# An antibody Fv against a DUF3757 protein

The binder covers the charged end of a helix, the proline- and phenylalanine-bearing loop that follows it, and a neighbouring hydrophobic patch. This surface belongs to a DUF3757 domain-containing protein from Ectothiorhodospiraceae. Every structure and outcome here is a computed prediction, with no laboratory measurement behind it.

Target: MNAKKCLIALALLPALLGNAHAQLSPSKHWEDAEATCKKSIEEFAPFEFIWEPGTRIFTSASIDESDSIRYSGAGIQFKTPKGDWLRIKYNCHYYPGRQIWRAEIHEYSKNLIDNLMSCQ

Starting design: VH: QVQLVQSGAEMKKPGSSVKVSCKASGGTSTSYTIDWVRQAPGQGLEWMGGIRLSDGYTKYAEKFQGRLTITADRATNTAYMELSSLRFEDTAIYYCARNWDRSGPRFVFAYWGQGTLVTVSS VL: DIVMTQSPLSLPVTPGEPASISCRSNQSLLRILGLFYLNWYLQRPGQSPQVLIYFASYRAPGVPDRFSGSGSGTDFTLKISRVEAEDVGVYYCMQRSSRPYTFGPGTKVDIK

Computed backbone of the complex, before any changes:
Amino acid sequence: MNAKKCLIALALLPALLGNAHAQLSPSKHWEDAEATCKKSIEEFAPFEFIWEPGTRIFTSASIDESDSIRYSGAGIQFKTPKGDWLRIKYNCHYYPGRQIWRAEIHEYSKNLIDNLMSCQ
Amino acid sequence: QVQLVQSGAEMKKPGSSVKVSCKASGGTSTSYTIDWVRQAPGQGLEWMGGIRLSDGYTKYAEKFQGRLTITADRATNTAYMELSSLRFEDTAIYYCARNWDRSGPRFVFAYWGQGTLVTVSS
Amino acid sequence: DIVMTQSPLSLPVTPGEPASISCRSNQSLLRILGLFYLNWYLQRPGQSPQVLIYFASYRAPGVPDRFSGSGSGTDFTLKISRVEAEDVGVYYCMQRSSRPYTFGPGTKVDIK
Repeated sequence: MNAKKCLIALALLPALLGNAHAQLSPSKHWEDAEATCKKSIEEFAPFEFIWEPGTRIFTSASIDESDSIRYSGAGIQFKTPKGDWLRIKYNCHYYPGRQIWRAEIHEYSKNLIDNLMSCQ
Repeated sequence: QVQLVQSGAEMKKPGSSVKVSCKASGGTSTSYTIDWVRQAPGQGLEWMGGIRLSDGYTKYAEKFQGRLTITADRATNTAYMELSSLRFEDTAIYYCARNWDRSGPRFVFAYWGQGTLVTVSS
Repeated sequence: DIVMTQSPLSLPVTPGEPASISCRSNQSLLRILGLFYLNWYLQRPGQSPQVLIYFASYRAPGVPDRFSGSGSGTDFTLKISRVEAEDVGVYYCMQRSSRPYTFGPGTKVDIK
């Protein structure tokens, strides 16, 4: 099994949620996203994890159709049972109506981890 | 060589609280979790909650929300659980457990304390 | 809550013979990296539990290789290839896939 399916965060145009979107500002909540979701993302790791030095926890954000902000990143690696490292894509969703944060995570193949480790 | 040493047995009355300590020693890392698991007489095991010592991140079983508080003191590598509003059915042996150091799997109770008997009776 | 069941609940054994314990969950225990978050613990009489198997099939350090774990999804098995007297006690499976983390009811292994 070389790779697993990932949930891919797609940047959405704000046209659908124009009025509601005008009240949402991803940059306004960026620090809260990092502070809140970092721990939740770490809790997915079955073994050791490492945050990539010099990379941001989240590198992009978009507004979903559900009037939420989705922060996306790939700055963490999880150790596998065989001792390899796997770079993980993740999302953190903010629902301002309820002030709720939710983290979710993807898996990468071993080949992706090997490529990313060479950039260090 | 990691050892978890718990505080001694407790006799408590209904409605009171109990605080049990769990001191970890012998390891080289403070980047681990301490979980609490109880066992009523003649019964199986029940997970109650846990705390990550690196930053104090806590998790609780919903059943204990509002009655259970888990804390830690990183300076002494000691975790605590406090269970309030004790009932007769809270009579149990209370265990602390932790995972291996950072190189091992994080969701495994690799080391267990000796257990602390808490008896709730009037 | 994820409900864990075990079969049998009581398992009389003869030393030297194999033993097998089944554990089932009402939801898949699959999480990231293709891992099943299912652990096996042994509690010998009067002792604290000890880990035998983690992630369904990985033997903990120091655990004899007569112990093995297998299974996937919702259906898991612990096998002891050749039971020894020291293997008596209660065997618990535990899921750590979803809170609250839950144990099976236990399988008591005794010498016949």

Numbering is sequential along each chain. Binder residues are marked VH or VL, and all others belong to the target. Each trial is compared with the baseline, the best design so far.

## The helix end and nearby loops

Q: What happens when VL arginine 31, resting on Phe44, goes to glutamate, and VL arginine 99, without steady contact, goes to leucine?

A: Predicted binding is stronger, and both mutations enter the baseline. Neither new residue holds a steady contact. VL Leu30 takes over at Phe44 and VL Tyr37 meets Pro46, while VH Phe107 leaves Ala45 and Pro46. The gain may be indirect.

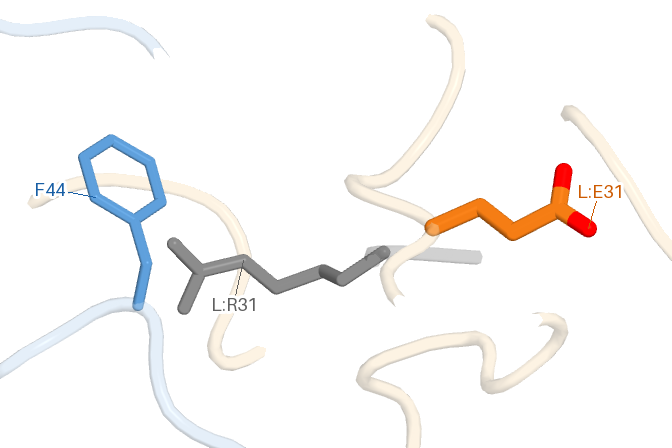
VL arginine 31 to glutamate beside Phe44, with the old side chain gray, the new one orange and the target blue. Throughout, dashed lines are the polar contacts of just the one model drawn; the text follows the consensus of the predictions, so the two can differ.

Q: How does the design take VH arginine 52 to lysine, VH proline 105 to arginine, VH arginine 106 to lysine and VL leucine 33 to glutamate? VH Arg52 forms salt bridges with Glu42 and Glu43, VH Pro105 touches Phe47, VH Arg106 binds Glu43 and the Ala45–Phe49 loop, and VL Leu33 contacts Pro46, Thr80 and Glu107.

A: It underperforms badly in silico and is dropped. No reliable binding arrangement emerges, so the loss cannot be traced to any one mutation.

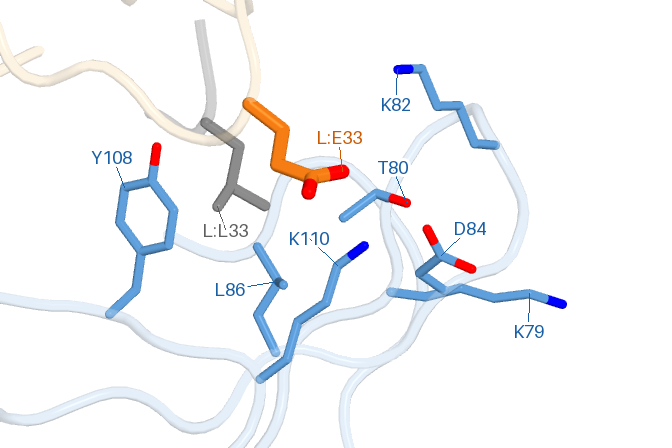
VL leucine 33 to glutamate, with Thr80, Leu86 and Tyr108.

Q: What about VH serine 31 to lysine, VH phenylalanine 107 to histidine, VL phenylalanine 36 to isoleucine and VL serine 98 to glutamine, all at positions lacking steady contact?

A: The set comes out ahead in the prediction and is kept. VH His107 lies against Glu43 and hydrogen-bonds to the backbone of Glu43 and Ala45, which a phenylalanine ring cannot do. VL Gln98 reaches Ile113, while VH Lys31 and VL Ile36 find no steady partner. VL Leu29 and VL Glu31 also gain backbone hydrogen bonds with Asn111 and Lys110, respectively. Any of these additions could contribute.

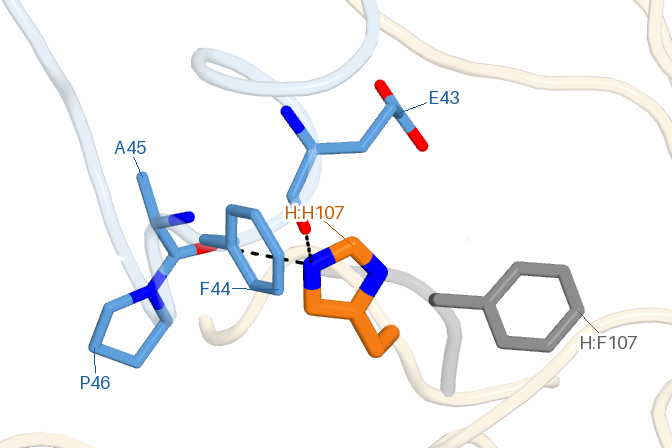
VH phenylalanine 107 to histidine near Glu43 and Ala45, with the old binder laid onto the new pose.

Q: What follows from VH arginine 106 to leucine with VL leucine 29 to arginine? VH Arg106 pairs with Glu43, hydrogen-bonds to the backbone of Glu42, Ala45 and Pro46, and lies against Pro46, Phe47 and Phe49. VL Leu29 has its backbone bond to Asn111.

A: Predicted binding is much weaker, and the baseline stands. VH Leu106 keeps only the Pro46 backbone bond and Phe47 contact. The binder shifts, losing its bonds to Tyr108, Lys110 and Asn111. Leucine lacks arginine's charge and side-chain hydrogen-bond donors, which plausibly explains part of this.

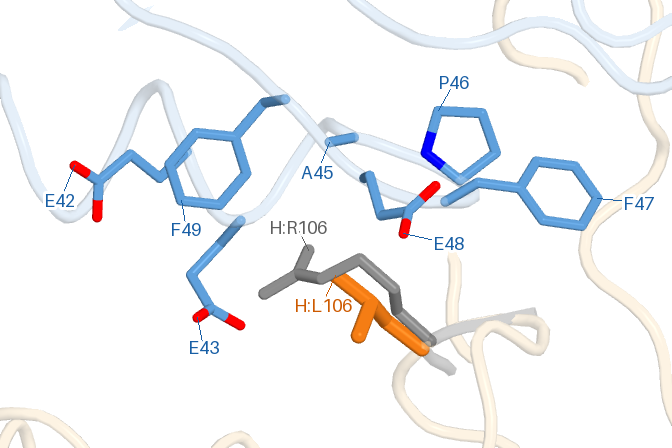
VH arginine 106 to leucine, with Glu43, Pro46 and Phe47.

## The hydrophobic patch and its surroundings

Q: What comes of VH glycine 56 to tyrosine and VL leucine 35 to isoleucine? The glycine has no steady contact, and the leucine touches Pro46, Phe47 and Pro81.

A: The modelled interface deteriorates, so neither stays. VH Tyr56 finds no partner, and VL Ile35 keeps both prolines but loses Phe47. The binder moves and the bonds to Lys110 and Asn111 disappear. Altered branching or the loss of a flexible glycine could be responsible.

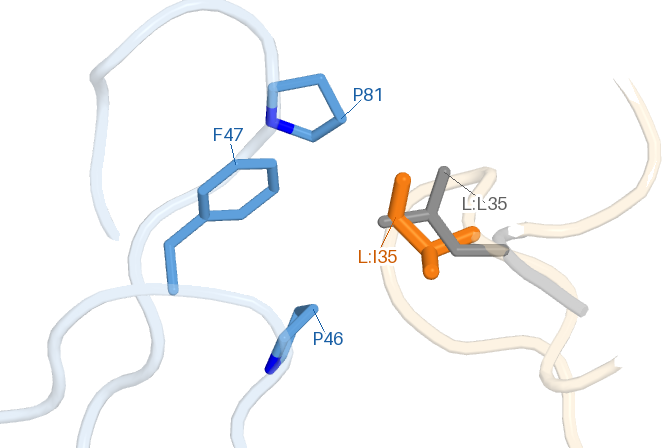
VL leucine 35 to isoleucine, with Pro46, Phe47 and Pro81.

Q: And VH glycine 56 to threonine with VL leucine 33 to aspartate? That leucine nestles among Pro46, Phe78, Thr80 and Tyr108, sharing a backbone hydrogen bond with Tyr108.

A: The pair is predicted to impair binding severely and is discarded. VH Thr56 has no steady contact, and VL Asp33 only grazes Pro46 and Leu86. The shifted binder gains helix contacts but loses Lys110 and Asn111. A short, charged side chain probably suits this oily patch poorly.

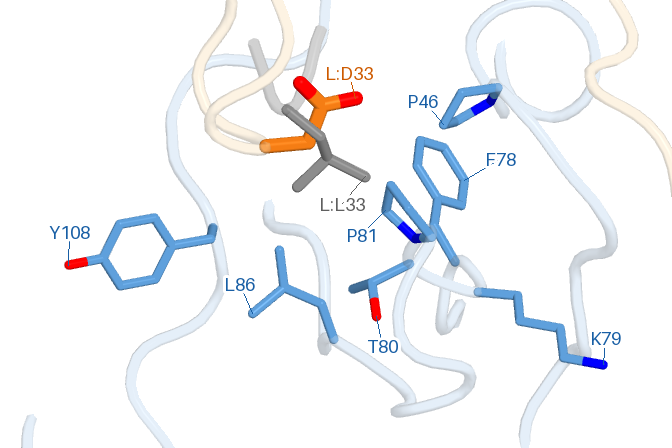
VL leucine 33 to aspartate, with Pro46, Phe78 and Leu86.

Q: How do VH arginine 102 to serine, VH arginine 106 to methionine, VL serine 28 to aspartate and VL leucine 99 to histidine fare together? VH Arg102 brushes Glu48, VH Arg106 grips the helix end and following loop, VL Ser28 touches Asn111, and VL Leu99 has no steady contact.

A: They come out behind in the prediction and are set aside. VH Met106 retains only the Pro46 backbone bond, VH Ser102 still brushes Glu48, and neither new VL residue holds a contact. The binder shifts, and VH His107 loses its Ala45 bond. Methionine has length but cannot supply arginine's polar interactions, a likely contributor.

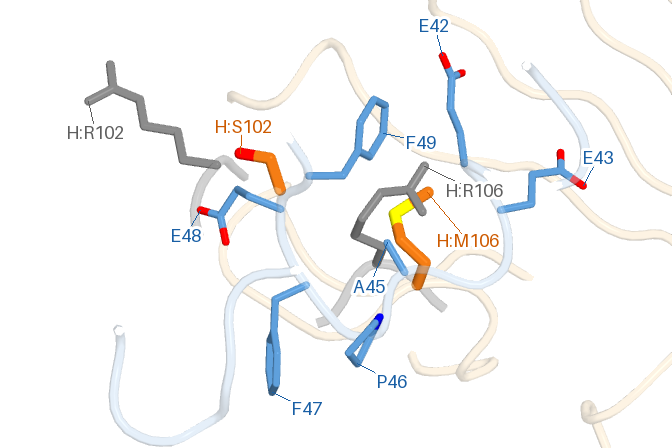
VH arginine 106 to methionine and VH arginine 102 to serine, with Glu43, Pro46 and Glu48.

Q: What is the effect of VL leucine 29 to methionine and VL tyrosine 58 to arginine? The leucine has its backbone bond to Asn111, while the tyrosine now lacks steady contact.

A: This design outperforms the baseline in silico and replaces it. VL Met29 keeps the Asn111 bond, and VL Arg58 just reaches Pro81. Such small contact changes do not explain the gain.

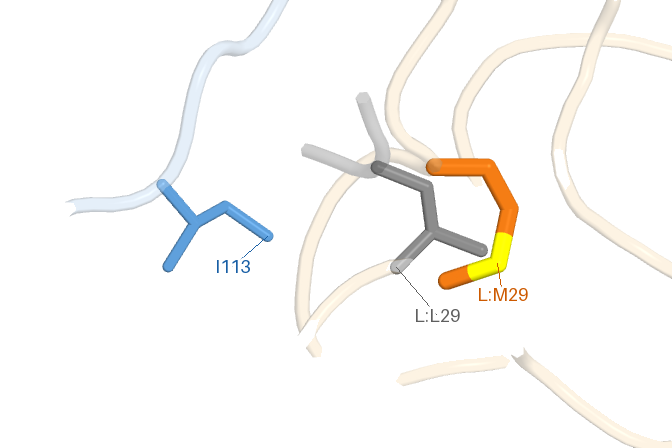
VL leucine 29 to methionine, with Ile113.

Q: What about VH arginine 102 to lysine and VL serine 97 to leucine, where the old residues graze Glu48 and Ile113, respectively?

A: Predicted binding is weaker, and neither is kept. Both light contacts vanish, while VL Ile32 loses Pro46 and VL Leu35 loses Phe47. These peripheral positions may help to set the shape of nearby loops.

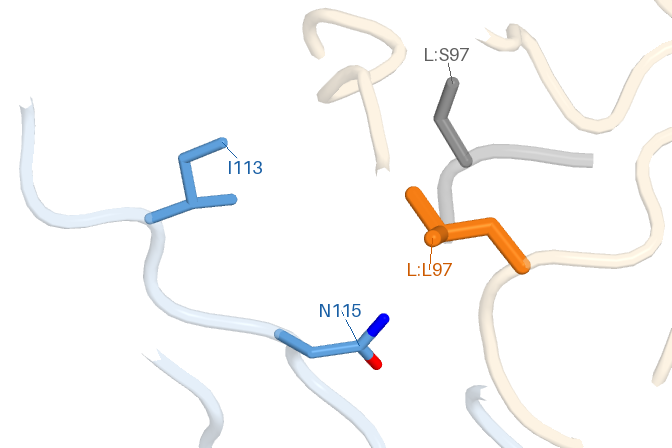
VL serine 97 to leucine, with Ile113 and Asn115.

Q: How does VL respond to leucine 33 to phenylalanine, tyrosine 37 to glutamine, serine 97 to asparagine and leucine 99 to valine? VL Leu33 occupies the hydrophobic patch, and VL Tyr37 touches Pro46 and hydrogen-bonds to the Phe44 backbone. The other two skim Ile113 and Asn115.

A: The design underperforms in silico and is dropped. VL Phe33 spreads to Pro81, Leu86 and Ile88 but loses Tyr108. VL Gln37 gives up the Phe44 bond and only skims Pro46, and the remaining two lose contact. Wider packing apparently fails to offset these losses.

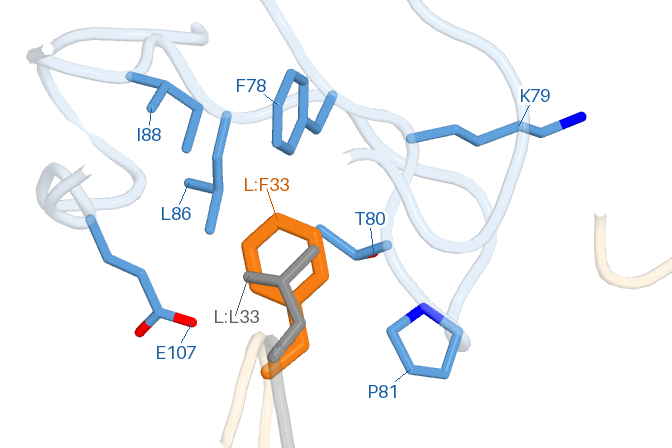
VL leucine 33 to phenylalanine, with Phe78, Leu86 and Ile88.

## The charged helix and the flanking loops

Q: What happens with VH tyrosine 57 to glutamine and VL serine 97 to leucine? The tyrosine lies across Lys39 and Glu43, and the serine grazes Ile113.

A: The modelled interface deteriorates sharply, leaving the baseline unchanged. VH Gln57 only brushes Lys39 and Glu42, and VL Leu97 has no steady contact. Salt bridges break between VH Arg52 and Glu43 and between VH Asp55 and Lys39, though VL Tyr101 gains a hydrogen bond to Glu43. The flat tyrosine ring may steady this charged cluster.

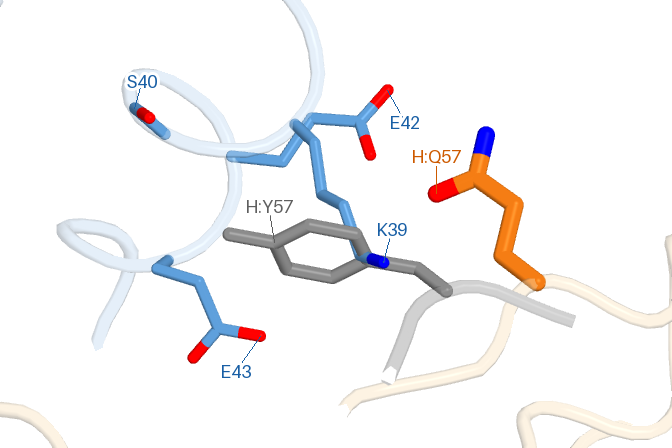
VH tyrosine 57 to glutamine, with Lys39, Glu42 and Glu43.

Q: What of VH serine 103 to tryptophan, VL isoleucine 32 to leucine, VL leucine 33 to phenylalanine and VL glutamine 98 to arginine? VH Ser103 skims Phe47, Glu48 and Lys79. VL Ile32 contacts Pro46, Phe78, Ile105 and Ser109, VL Leu33 sits beside it, and VL Gln98 touches Ile113.

A: The set is predicted to impair binding and is not kept. VH Trp103 meets Glu48. VL Leu32 leaves Pro46, Ile105 and Ser109 for Ile88 and Glu107, while VL Phe33 again spreads out and loses Tyr108. VL Arg98 approaches the target's Arg102. Repulsion there could contribute, as could the lost contacts of VL Tyr37 with Pro46 and VL Phe55 with Phe47.

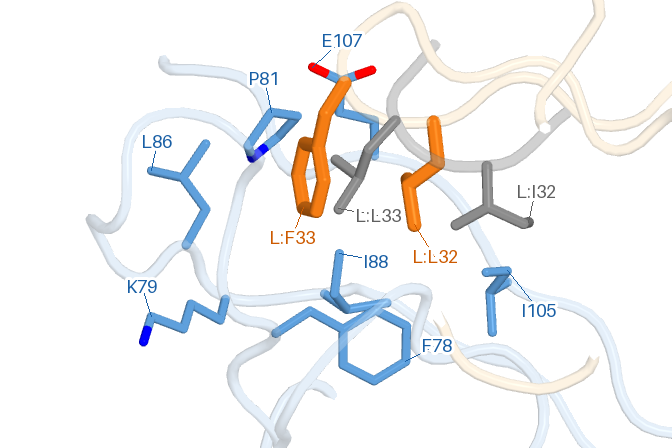
VL leucine 33 to phenylalanine and VL isoleucine 32 to leucine, with Phe78, Ile88 and Ile105.

Q: What results from VH arginine 106 to alanine and VL tyrosine 37 to leucine? Both old residues touch Pro46 and hydrogen-bond to the target backbone, and the arginine also pairs with Glu43.

A: The design comes out far behind in the prediction and is dropped. Neither replacement holds a steady contact, probably because both lack the reach and polar tip of the originals.

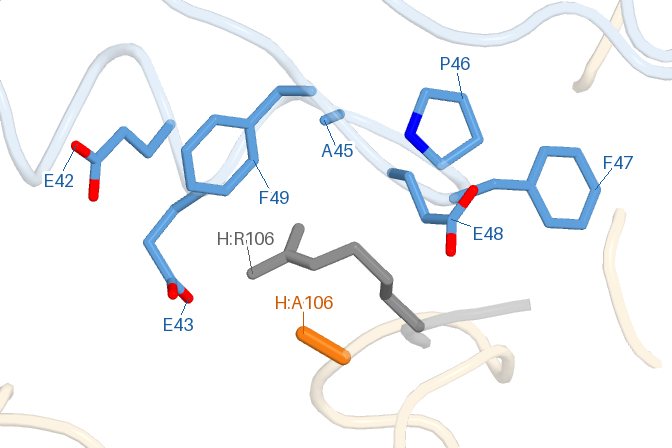
VH arginine 106 to alanine, with Glu43, Pro46 and Phe47.

Q: How about VH lysine 31 to leucine and VL leucine 99 to methionine, where the old residues brush Phe49 and Asn115, respectively?

A: Predicted binding is about the same, so the baseline stays. VH Leu31 loses its light contact, and VL Met99 gains a backbone hydrogen bond with Asn115. These edge positions may be tolerant, or the effects may cancel.

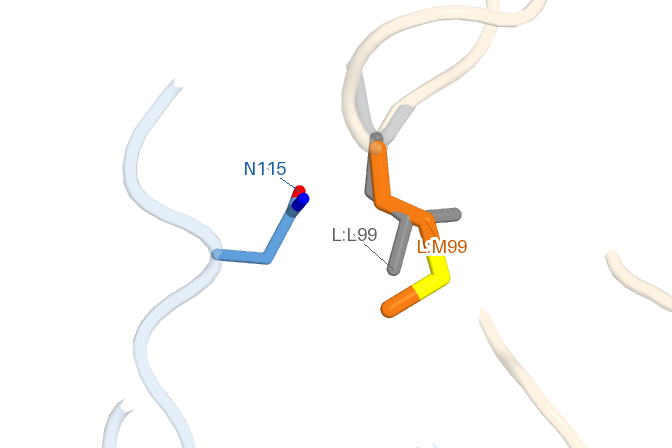
VL leucine 99 to methionine, with Asn115.

Q: What do VH tyrosine 57 to arginine and VH serine 103 to threonine bring? The tyrosine covers Lys39 and Glu43, and the serine skims Phe47, Glu48 and Lys79.

A: They underperform in silico and are discarded. VH Thr103 settles against Glu48. VH Arg57 keeps Lys39 but loses Glu43, and the salt bridge from VH Asp55 to Lys39 breaks. Despite the nearby glutamates, positive charge seems a poor substitute for the ring.

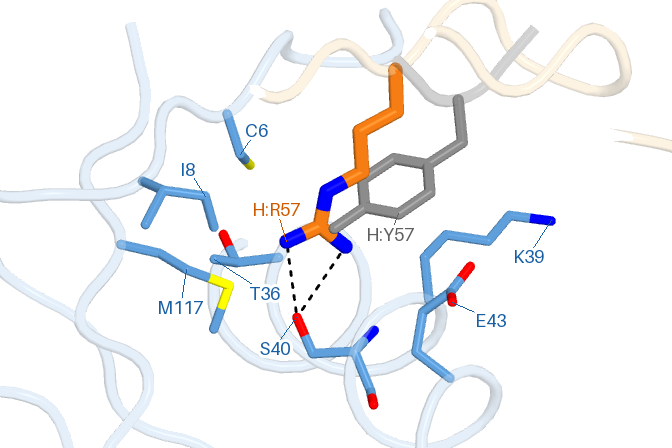
VH tyrosine 57 to arginine, with Lys39, Ser40 and Glu43.

Q: What follows VH tyrosine 57 to leucine, VH arginine 102 to proline, VL leucine 30 to isoleucine and VL arginine 58 to lysine? Besides the tyrosine's helix contacts, VL Leu30 rests on Leu112, VH Arg102 grazes Glu48 and VL Arg58 grazes Pro81.

A: Predicted binding is far weaker, and none is retained. VH Leu57 holds only Lys39, and VL Ile30 switches to Ile113. VH Pro102 still grazes Glu48, VL Lys58 loses contact, and VL Ile32 leaves Pro46. Lost packing on Glu43 is one possible cause among several.

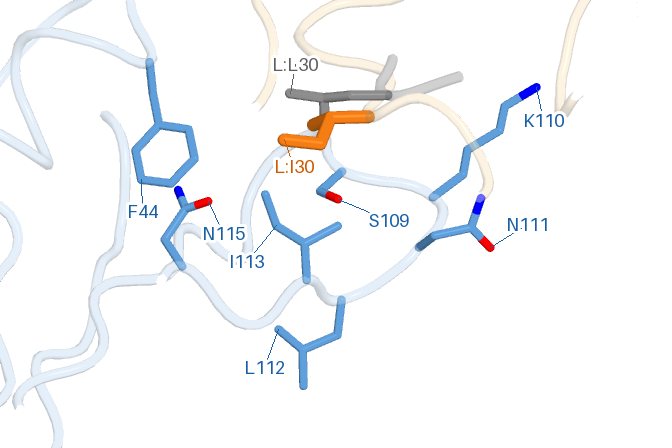
VL leucine 30 to isoleucine, with Leu112 and Ile113.

Q: What about VH glycine 104 to glutamate and VL glutamate 31 to aspartate? The glycine skims Pro46 and Phe47, while the glutamate lies against Lys110 and shares a backbone hydrogen bond with it.

A: The pair is predicted to impair binding greatly and is dropped. VH Glu104 still only skims the same residues, VL Asp31 loses Lys110, and VL Leu33 loses Phe78. Aspartate may be too short, or replacing glycine may strain CDR-H3.

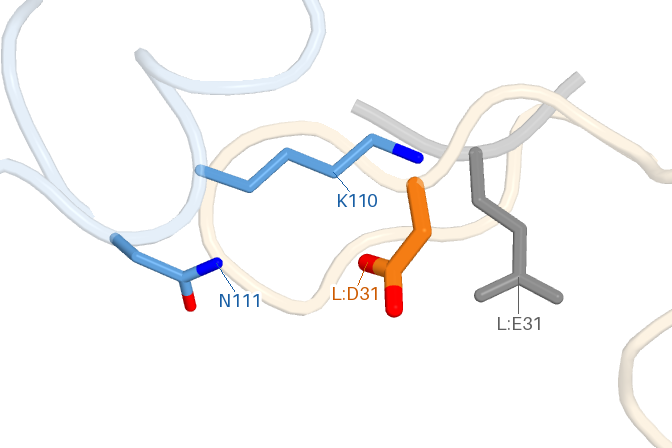
VL glutamate 31 to aspartate, with Lys110 and Asn111.

## The interface as a whole

The best design is the baseline established by VL leucine 29 to methionine and VL tyrosine 58 to arginine. It also carries VH Lys31, VH His107, VL Glu31, VL Ile36, VL Gln98 and VL Leu99. It far outperforms the starting design in silico, and its interface is modelled with confidence.

Final design: VH: QVQLVQSGAEMKKPGSSVKVSCKASGGTSTKYTIDWVRQAPGQGLEWMGGIRLSDGYTKYAEKFQGRLTITADRATNTAYMELSSLRFEDTAIYYCARNWDRSGPRHVFAYWGQGTLVTVSS VL: DIVMTQSPLSLPVTPGEPASISCRSNQSMLEILGLIYLNWYLQRPGQSPQVLIYFASRRAPGVPDRFSGSGSGTDFTLKISRVEAEDVGVYYCMQRSQLPYTFGPGTKVDIK

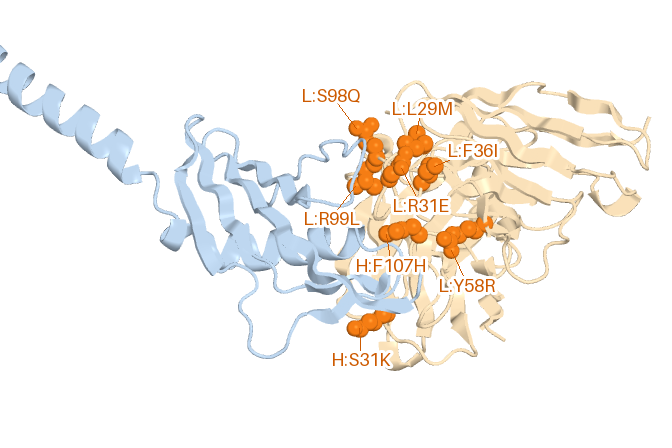
The final complex, with the target pale blue, the binder pale orange and side chains that differ from the start as orange spheres.

Q: What does this target want from a binder?

A: Mutations always come in groups here, so single-position preferences are inferences. At the helix, the predictions favor complementary charges: VH Arg52 facing Glu42 and Glu43, VH Lys59 facing Glu43, and VH Asp55 facing Lys39, with the ring of VH Tyr57 alongside. At the helix end they favor hydrogen-bond donors for the target backbone, namely VH Arg106, VH His107 and VL Tyr37.

Around Pro46, Phe47 and Phe78 they favor aliphatic VL Ile32, VL Leu33 and VL Leu35, supported by VH Pro105 and VL Phe55. They also favor a CDR-L1 that keeps its backbone bonds to Tyr108, Lys110 and Asn111.

The predictions argue against replacing VH Arg106 or VH Tyr57, putting an acidic or aromatic residue at VL 33, and giving up the glycine at VH 56. Even conservative swaps in CDR-L1 deserve caution when they loosen its hold on the target.